Designing a minibinder against ribosomal protein bS6

The target is small ribosomal subunit protein bS6 from Thermodesulfobacteriota.

Target sequence: MGLQEYQTVIIVDPDLSEEQIEEVFSKMETTIKQHDGILKEIEKWGLRDLAYKINHKQKGYYALLHYYGKSDIVEKLERNIKMNDKIIRFLTIKVSPKASPVSTMEAQAEAG

Starting binder sequence: MEREAREAALQLIADWLAAKGIDMSDVEVELKRKPSPSPDEYEYEATIRDKGGALPPGMRIYARLGIRAQ

A model of the two together, with the target as the first chain:
Amino acid sequence: MGLQEYQTVIIVDPDLSEEQIEEVFSKMETTIKQHDGILKEIEKWGLRDLAYKINHKQKGYYALLHYYGKSDIVEKLERNIKMNDKIIRFLTIKVSPKASPVSTMEAQAEAG
Amino acid sequence: MEREAREAALQLIADWLAAKGIDMSDVEVELKRKPSPSPDEYEYEATIRDKGGALPPGMRIYARLGIRAQ
């Protein structure tokens, strides 16, 4: 089995400077590379209003990471996400097995 | 607190779906809470299924989520 495609949305503390936000991204890229993954792209969605306010925060900095990795990449990455108290929310989706030419159209289906 | 975290998780799913051009009303979401080592952290697994033709028939999307309360 080759590399699988994943997407992770993170919401970062809105009080961070641009430099601090870029440091969060750099650390995630390092984690991905250390576990034989490939970071394809970071889509920076920027500051957005949070529909549900927890901790009196009204905004968060959103980013979507597109990456490839072995089956354990998500566990390794999410461990680092959970240890970083500047990341307040995250969502991870498995998109497809290794590098399909039309991977977004071939989300994994269940047998049955 | 838990209700707010669950709603935040659902909104994050909706945000991702919107980025894919999918309306939350066109899918069914099953959200299950998972054990978390901290009372200030909420973790979930989600299954997302087609309801209105937004996804190919029989397709399921699996998601993992974490919401920090403090």

Every structure and binding outcome here comes from computation, not from experiment.

Round 1 makes E4A and K20E in the helix of the starting binder, which is the first reference. E4 grazes target Y52 and I54, and K20 hydrogen-bonds to target Q7. Predicted binding is about the same, so neither mutation is kept. A4 stays peripheral, E20 loses the bond, and binder I13 gains contact with target L91. The bond from K20 appears dispensable.

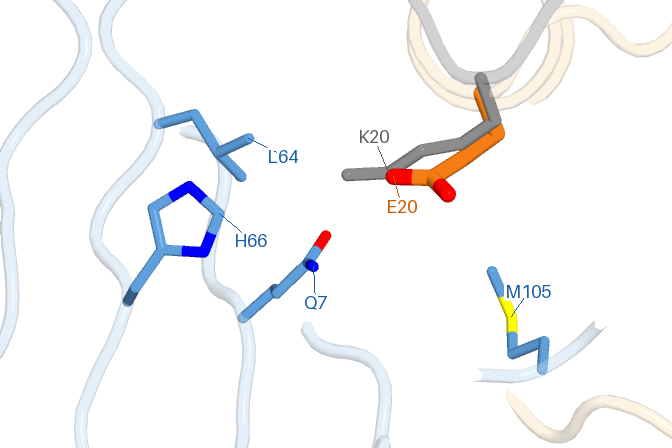
K20E near target Q7, L64 and H66, with the old side chain gray, the new one orange and target residues blue. Dashes in these pictures mark polar contacts in a single prediction; only those that persist from model to model count as bonds in the text.

Round 2 introduces E7M and Q11E in the helix, where E7 rests against target Y52 and Q11 against target A51 and Y52. Predicted affinity increases, and this design becomes the reference. M7 keeps the tyrosine contact. E11 retains its packing and adds hydrogen bonds to the backbone of target A51 and Y52, plus a salt bridge to target R89. Elsewhere, binder A8 meets target R89 and binder D15 pairs with target R48. A carboxylate plausibly suits a site offering backbone amides and an arginine, though methionine may also contribute.

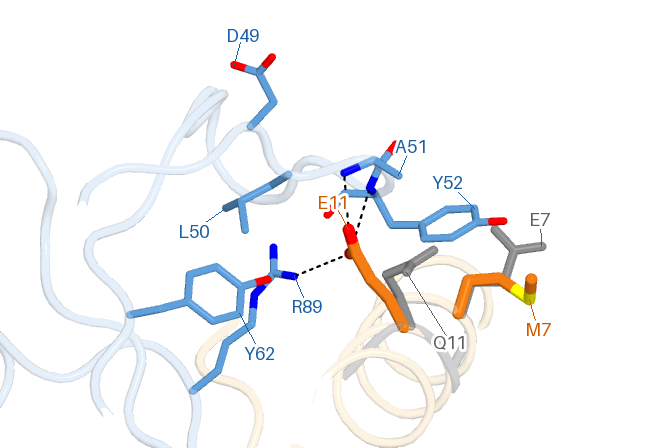
Q11E and E7M beside target A51, Y52 and R89.

Round 3 tries A8L and E11K in the helix. A8 touches target R89, while E11 links that arginine to the target's A51–Y52 loop. Predicted binding is far weaker, and the pair is dropped. No reliable bound arrangement emerges, so there are no new contacts to read. Lysine may be repelled by the arginine, and leucine may crowd it.

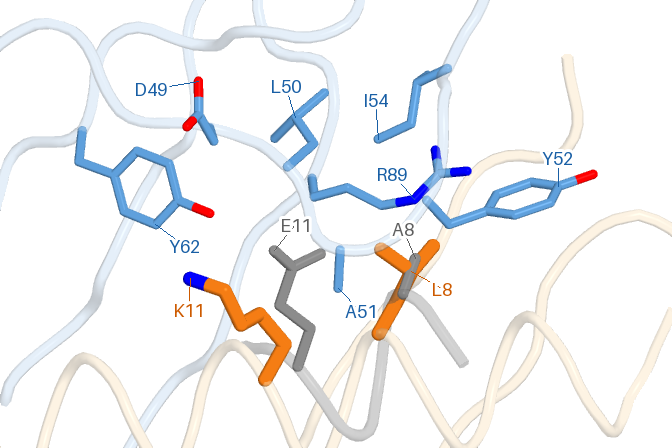
E11K and A8L with target A51, Y52, I54 and R89.

Round 4 makes L65V and R68M in the binder's third strand. L65 lies against target L91. R68 hydrogen-bonds to the backbone of target K82, N84 and I87 and touches target D85 and I88. Predicted affinity hardly moves, and the reference stands. V65 makes only faint contact. M68 keeps the main-chain bond to target I88 and lies against target K82, I88 and F90, so nonpolar contact may offset the lost side-chain bonds.

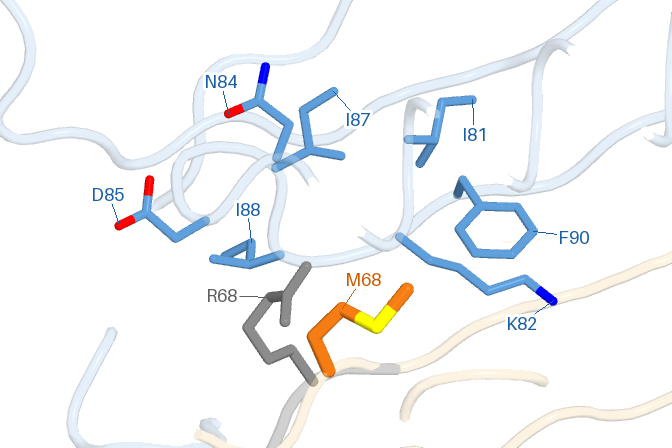
R68M among target K82, N84, I87, I88 and F90.

Round 5 combines E43Q in the second strand with G58F in a loop. E43 forms a salt bridge with target K82, and G58 skims target Q108 and E110. Predicted affinity decreases sharply, and both are discarded. Q43 has no stable contact, F58 only brushes target A99, and the binder shifts, taking its L12 off target V9 and F90. Losing either the charge pair or the flexible glycine could be responsible.

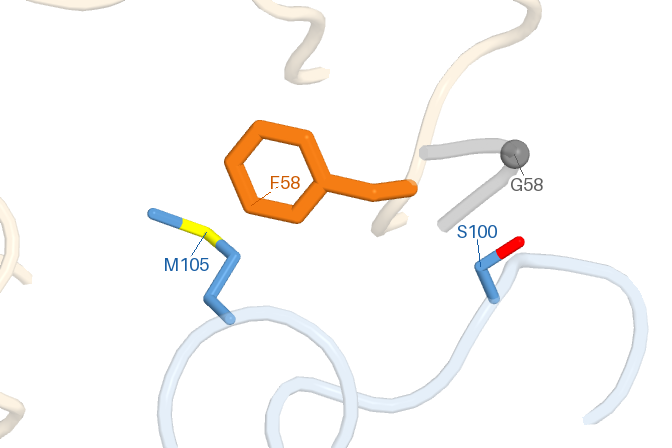
G58F near target S100 and M105, with the old binder laid onto the new pose.

Round 6 makes E28D and R49S in the first and second strands, where neither residue has lasting contact with the target. Predicted binding is essentially unchanged, and the reference is retained. The replacements also stay clear of the target, which probably explains the indifference.

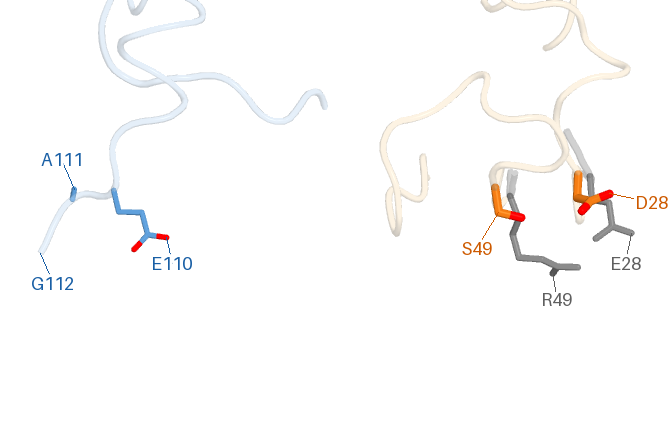
R49S and E28D with target E110, A111 and G112.

Round 7 pairs E4L in the helix with E41Q in the second strand. E4 lightly touches target Y52, K53 and I54, and E41 just reaches target K82. Predicted binding is stronger, and both mutations enter the reference. L4 settles against target Y52 and I54, while Q41 only grazes target K82 and F90. The gain could come from leucine's nonpolar contact or from removing a charge near target F90; the two are not separated here.

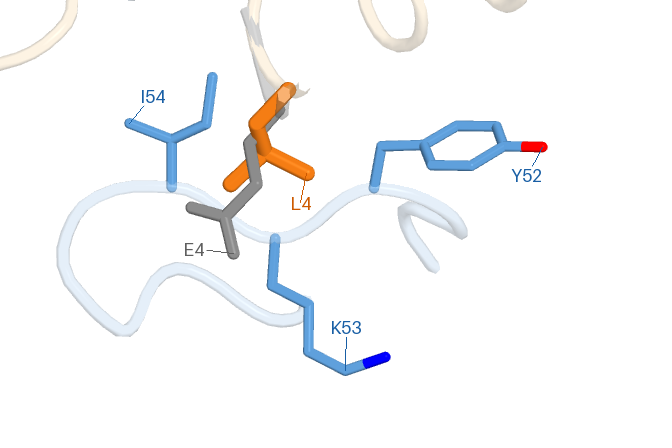
E4L beside target Y52, K53 and I54.

Round 8 introduces Q41W and A69V. Q41 sits at the edge of target K82 and F90, and A69, in the binder's tail, brushes target I54. Predicted affinity increases, making this the new reference. W41 spreads over target K82, I87, I88, R89 and F90 and hydrogen-bonds to the backbone of that lysine, while V69 remains marginal. Tryptophan, with its broad ring and NH donor, is the likelier contributor, although it is not tested alone.

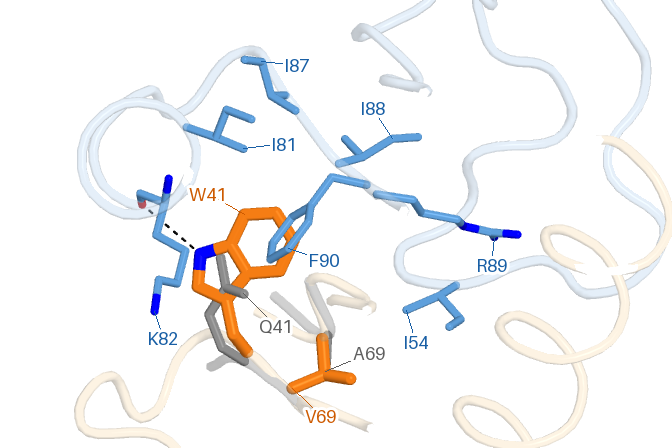
Q41W and A69V with target I54, K82, I88 and F90.

Round 9 makes W41E and G66R. W41 covers the target patch around K82 and F90, and G66, in the third strand, shares a main-chain hydrogen bond with target F90. Predicted binding is much weaker, so the reference holds. E41 scarcely reaches the target. R66 keeps the main-chain bond and touches target K82 and F90, but brings its positive charge close to the lysine. Lost packing and repulsion probably add up.

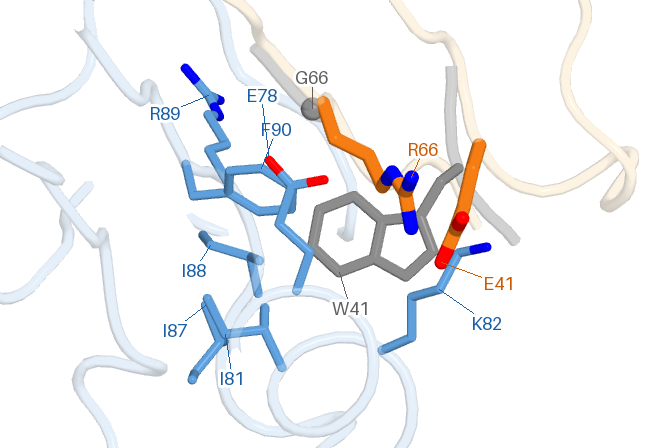
W41E and G66R near target E78, K82 and F90.

Round 10 tests E11Q with W41E. E11 bonds to target R89 and the backbone of target A51, while W41 occupies its patch by target F90. Predicted affinity decreases, and neither is carried forward. Q11 still touches target A51 and Y52 but loses both polar links, and E41 contacts only target K82. Both losses plausibly matter, in line with rounds 2 and 8.

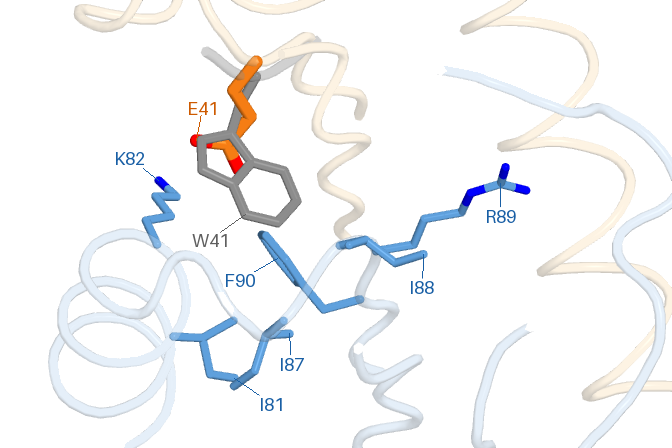
W41E with target K82, I87, I88, R89 and F90.

Round 11 combines W41E, at the same patch, with R64Y in the third strand. R64 touches target V74, forms a salt bridge with target E78 and pairs with the backbone of target T92. The result is weaker predicted binding, and the reference stays. Y64 keeps the backbone pairing and some contact with target E78, but cannot form the salt bridge. E41 again reaches only target K82. Removing tryptophan might explain the decline by itself, so the cost of Y64 is uncertain.

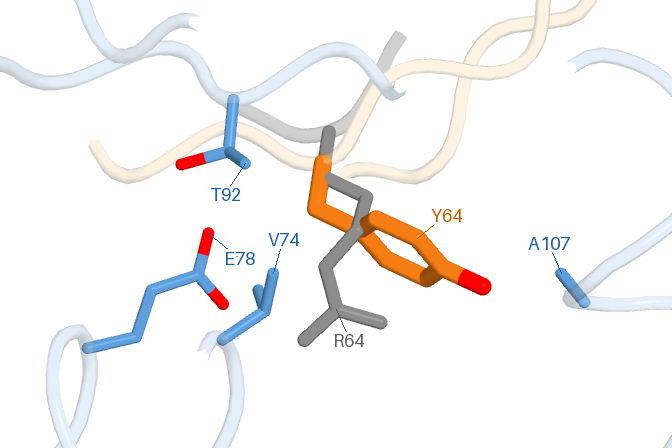
R64Y beside target V74, E78 and T92.

Round 12 makes I67T and R68M in the third strand. I67 leans on target R89, and R68 bonds to the backbone of target N84 and I87. Predicted affinity decreases, and the pair is set aside. T67 still touches target R89, while M68 retains only its packing and main-chain bond with target I88. Since R68M is tolerated in round 4, the smaller, polar threonine may be the cause. Alternatively, binder W41 may now occupy the surface that let methionine compensate.

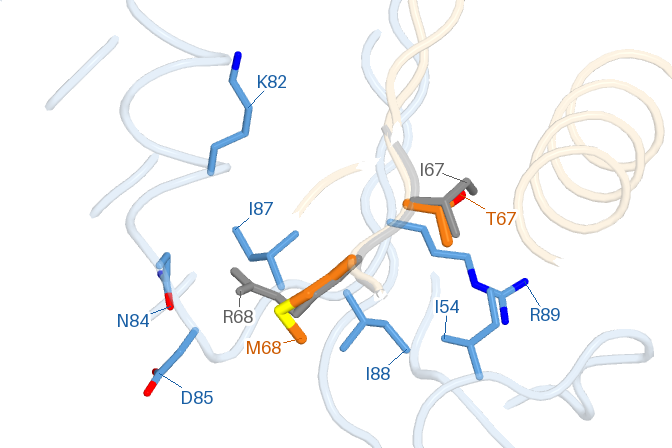
R68M and I67T with target N84, I87, I88 and R89.

Round 13 introduces A8E in the helix and P37Y in a loop. A8 lightly contacts target Y52, I54 and R89, and P37 skims target K82. Predicted binding is weaker, leaving the reference in place. E8 bonds to target R89 and the backbone of target Y52, but binder E11 loses its own salt bridge and backbone bond. The two glutamates seem to compete for one site. Y37 finds no steady partner, and losing proline may also affect the loop.

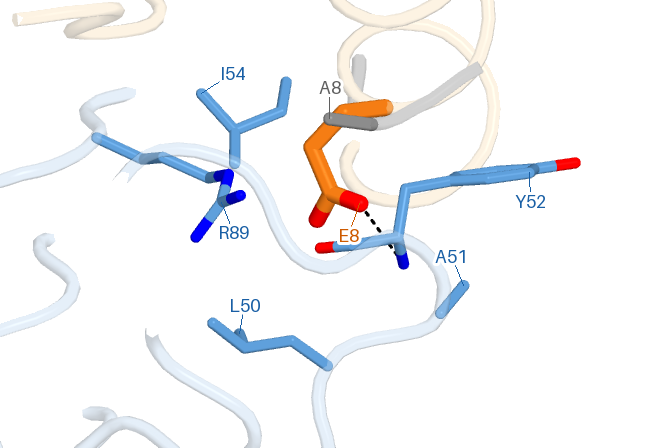
A8E near target A51, Y52 and R89.

Round 14 tries A63G and V69I. A63, in the third strand, touches target I93, and V69 grazes target I54 and N55. There is no clear change in predicted affinity, and neither is adopted. G63 makes only slight contact and I69 stays marginal, suggesting that the alanine methyl adds little.

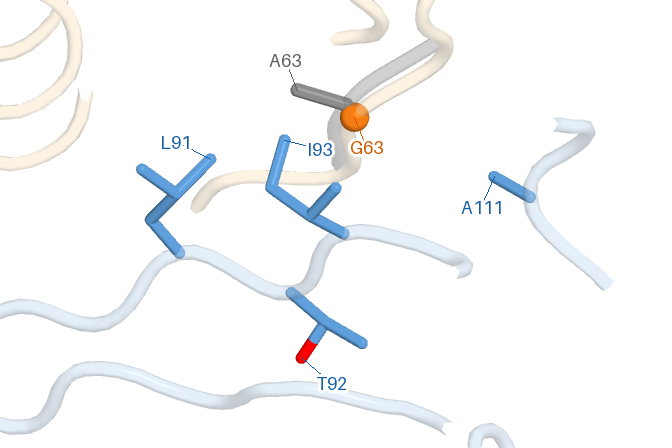
A63G beside target L91, T92 and I93.

Round 15 makes V69I and Q70E in the tail, where both residues brush target N55 and V69 also reaches target I54. Predicted binding stays level, and the reference is unchanged. I69 gains a backbone hydrogen bond to target N55, while E70 remains peripheral. A bond at an exposed chain end may be worth little.

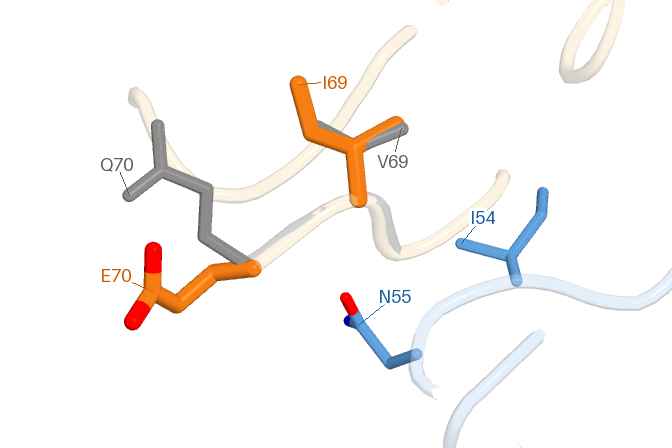
V69I and Q70E near target I54 and N55.

Round 16 pairs L4K with L65I. L4 rests on target Y52 and I54, and L65 on target L91. Predicted affinity is about the same, so the reference is kept. I65 preserves its contact, whereas K4 touches the target only lightly. The packing of L4 therefore looks inessential, and the gain in round 7 may owe more to removing a glutamate.

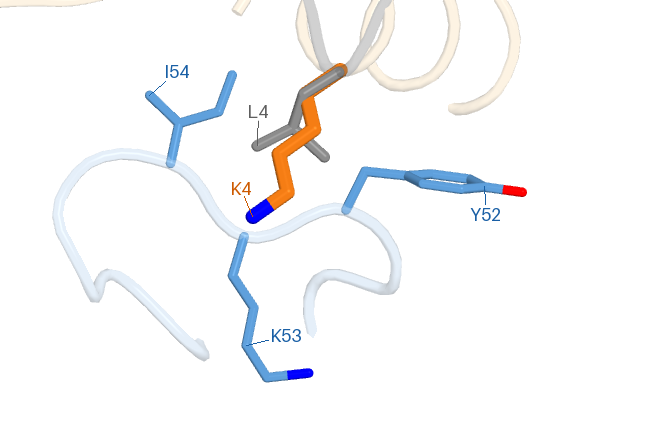
L4K with target Y52, K53 and I54.

Round 17 makes A8R and W41V. A8 sits loosely by target Y52, I54 and R89, and W41 spans the patch between target K82 and F90. Predicted affinity decreases greatly, and both are rejected. R8 presses against the like-charged target R89, and V41 contacts only target K82. Repulsion probably compounds the loss of the ring, and valine, though nonpolar, seems too small to replace it.

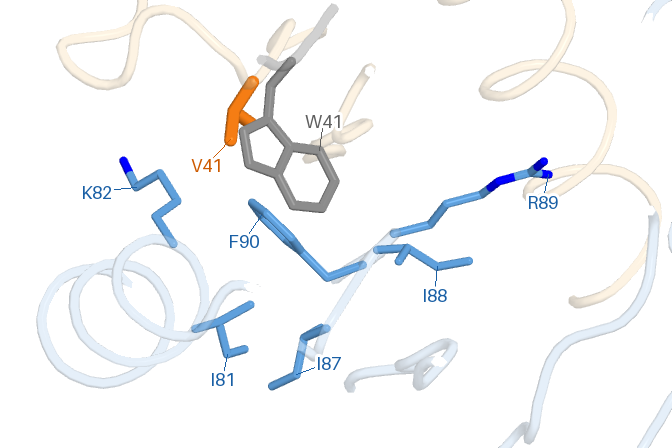
W41V among target K82, I87, I88, R89 and F90.

The best design is the reference from round 8, carrying E4L, E7M, Q11E, E41W and A69V. Its predicted binding is far stronger than that of the starting binder, and its interface is modelled with confidence.

Final binder sequence: MERLARMAALELIADWLAAKGIDMSDVEVELKRKPSPSPDWYEYEATIRDKGGALPPGMRIYARLGIRVQ

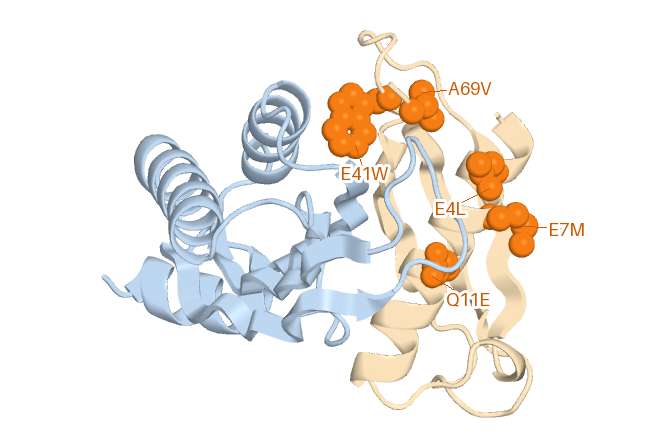
The final complex, with the target pale blue, the binder pale orange and side chains that differ from the start as orange spheres.

The predictions favor a binder that pairs a strand with the target's sheet and lays a helix across its face. Binder positions 64, 66 and 68 make main-chain bonds to target T92, F90 and I88. In the helix, L12 and W16 cover nonpolar target residues including V9, L91 and I93, and D15 engages target R48 and Y62, though these three binder positions are never varied.

The best-supported side chains, always inferred from paired mutations, are glutamate at binder position 11, for target R89 and the A51 backbone, and tryptophan at 41, for the patch around target K82 and F90. The predictions also lean toward keeping binder E43 opposite target K82, R64 opposite target E78, nonpolar I67 beside hydrogen-bonding R68, and small residues at 8 and 66. Binder positions 4, 20, 63, 65, 69 and 70 tolerate the substitutions tried. The predictions disfavor added positive charge beside target R89 or K82, a second acid competing with binder E11, and a smaller side chain in place of binder W41.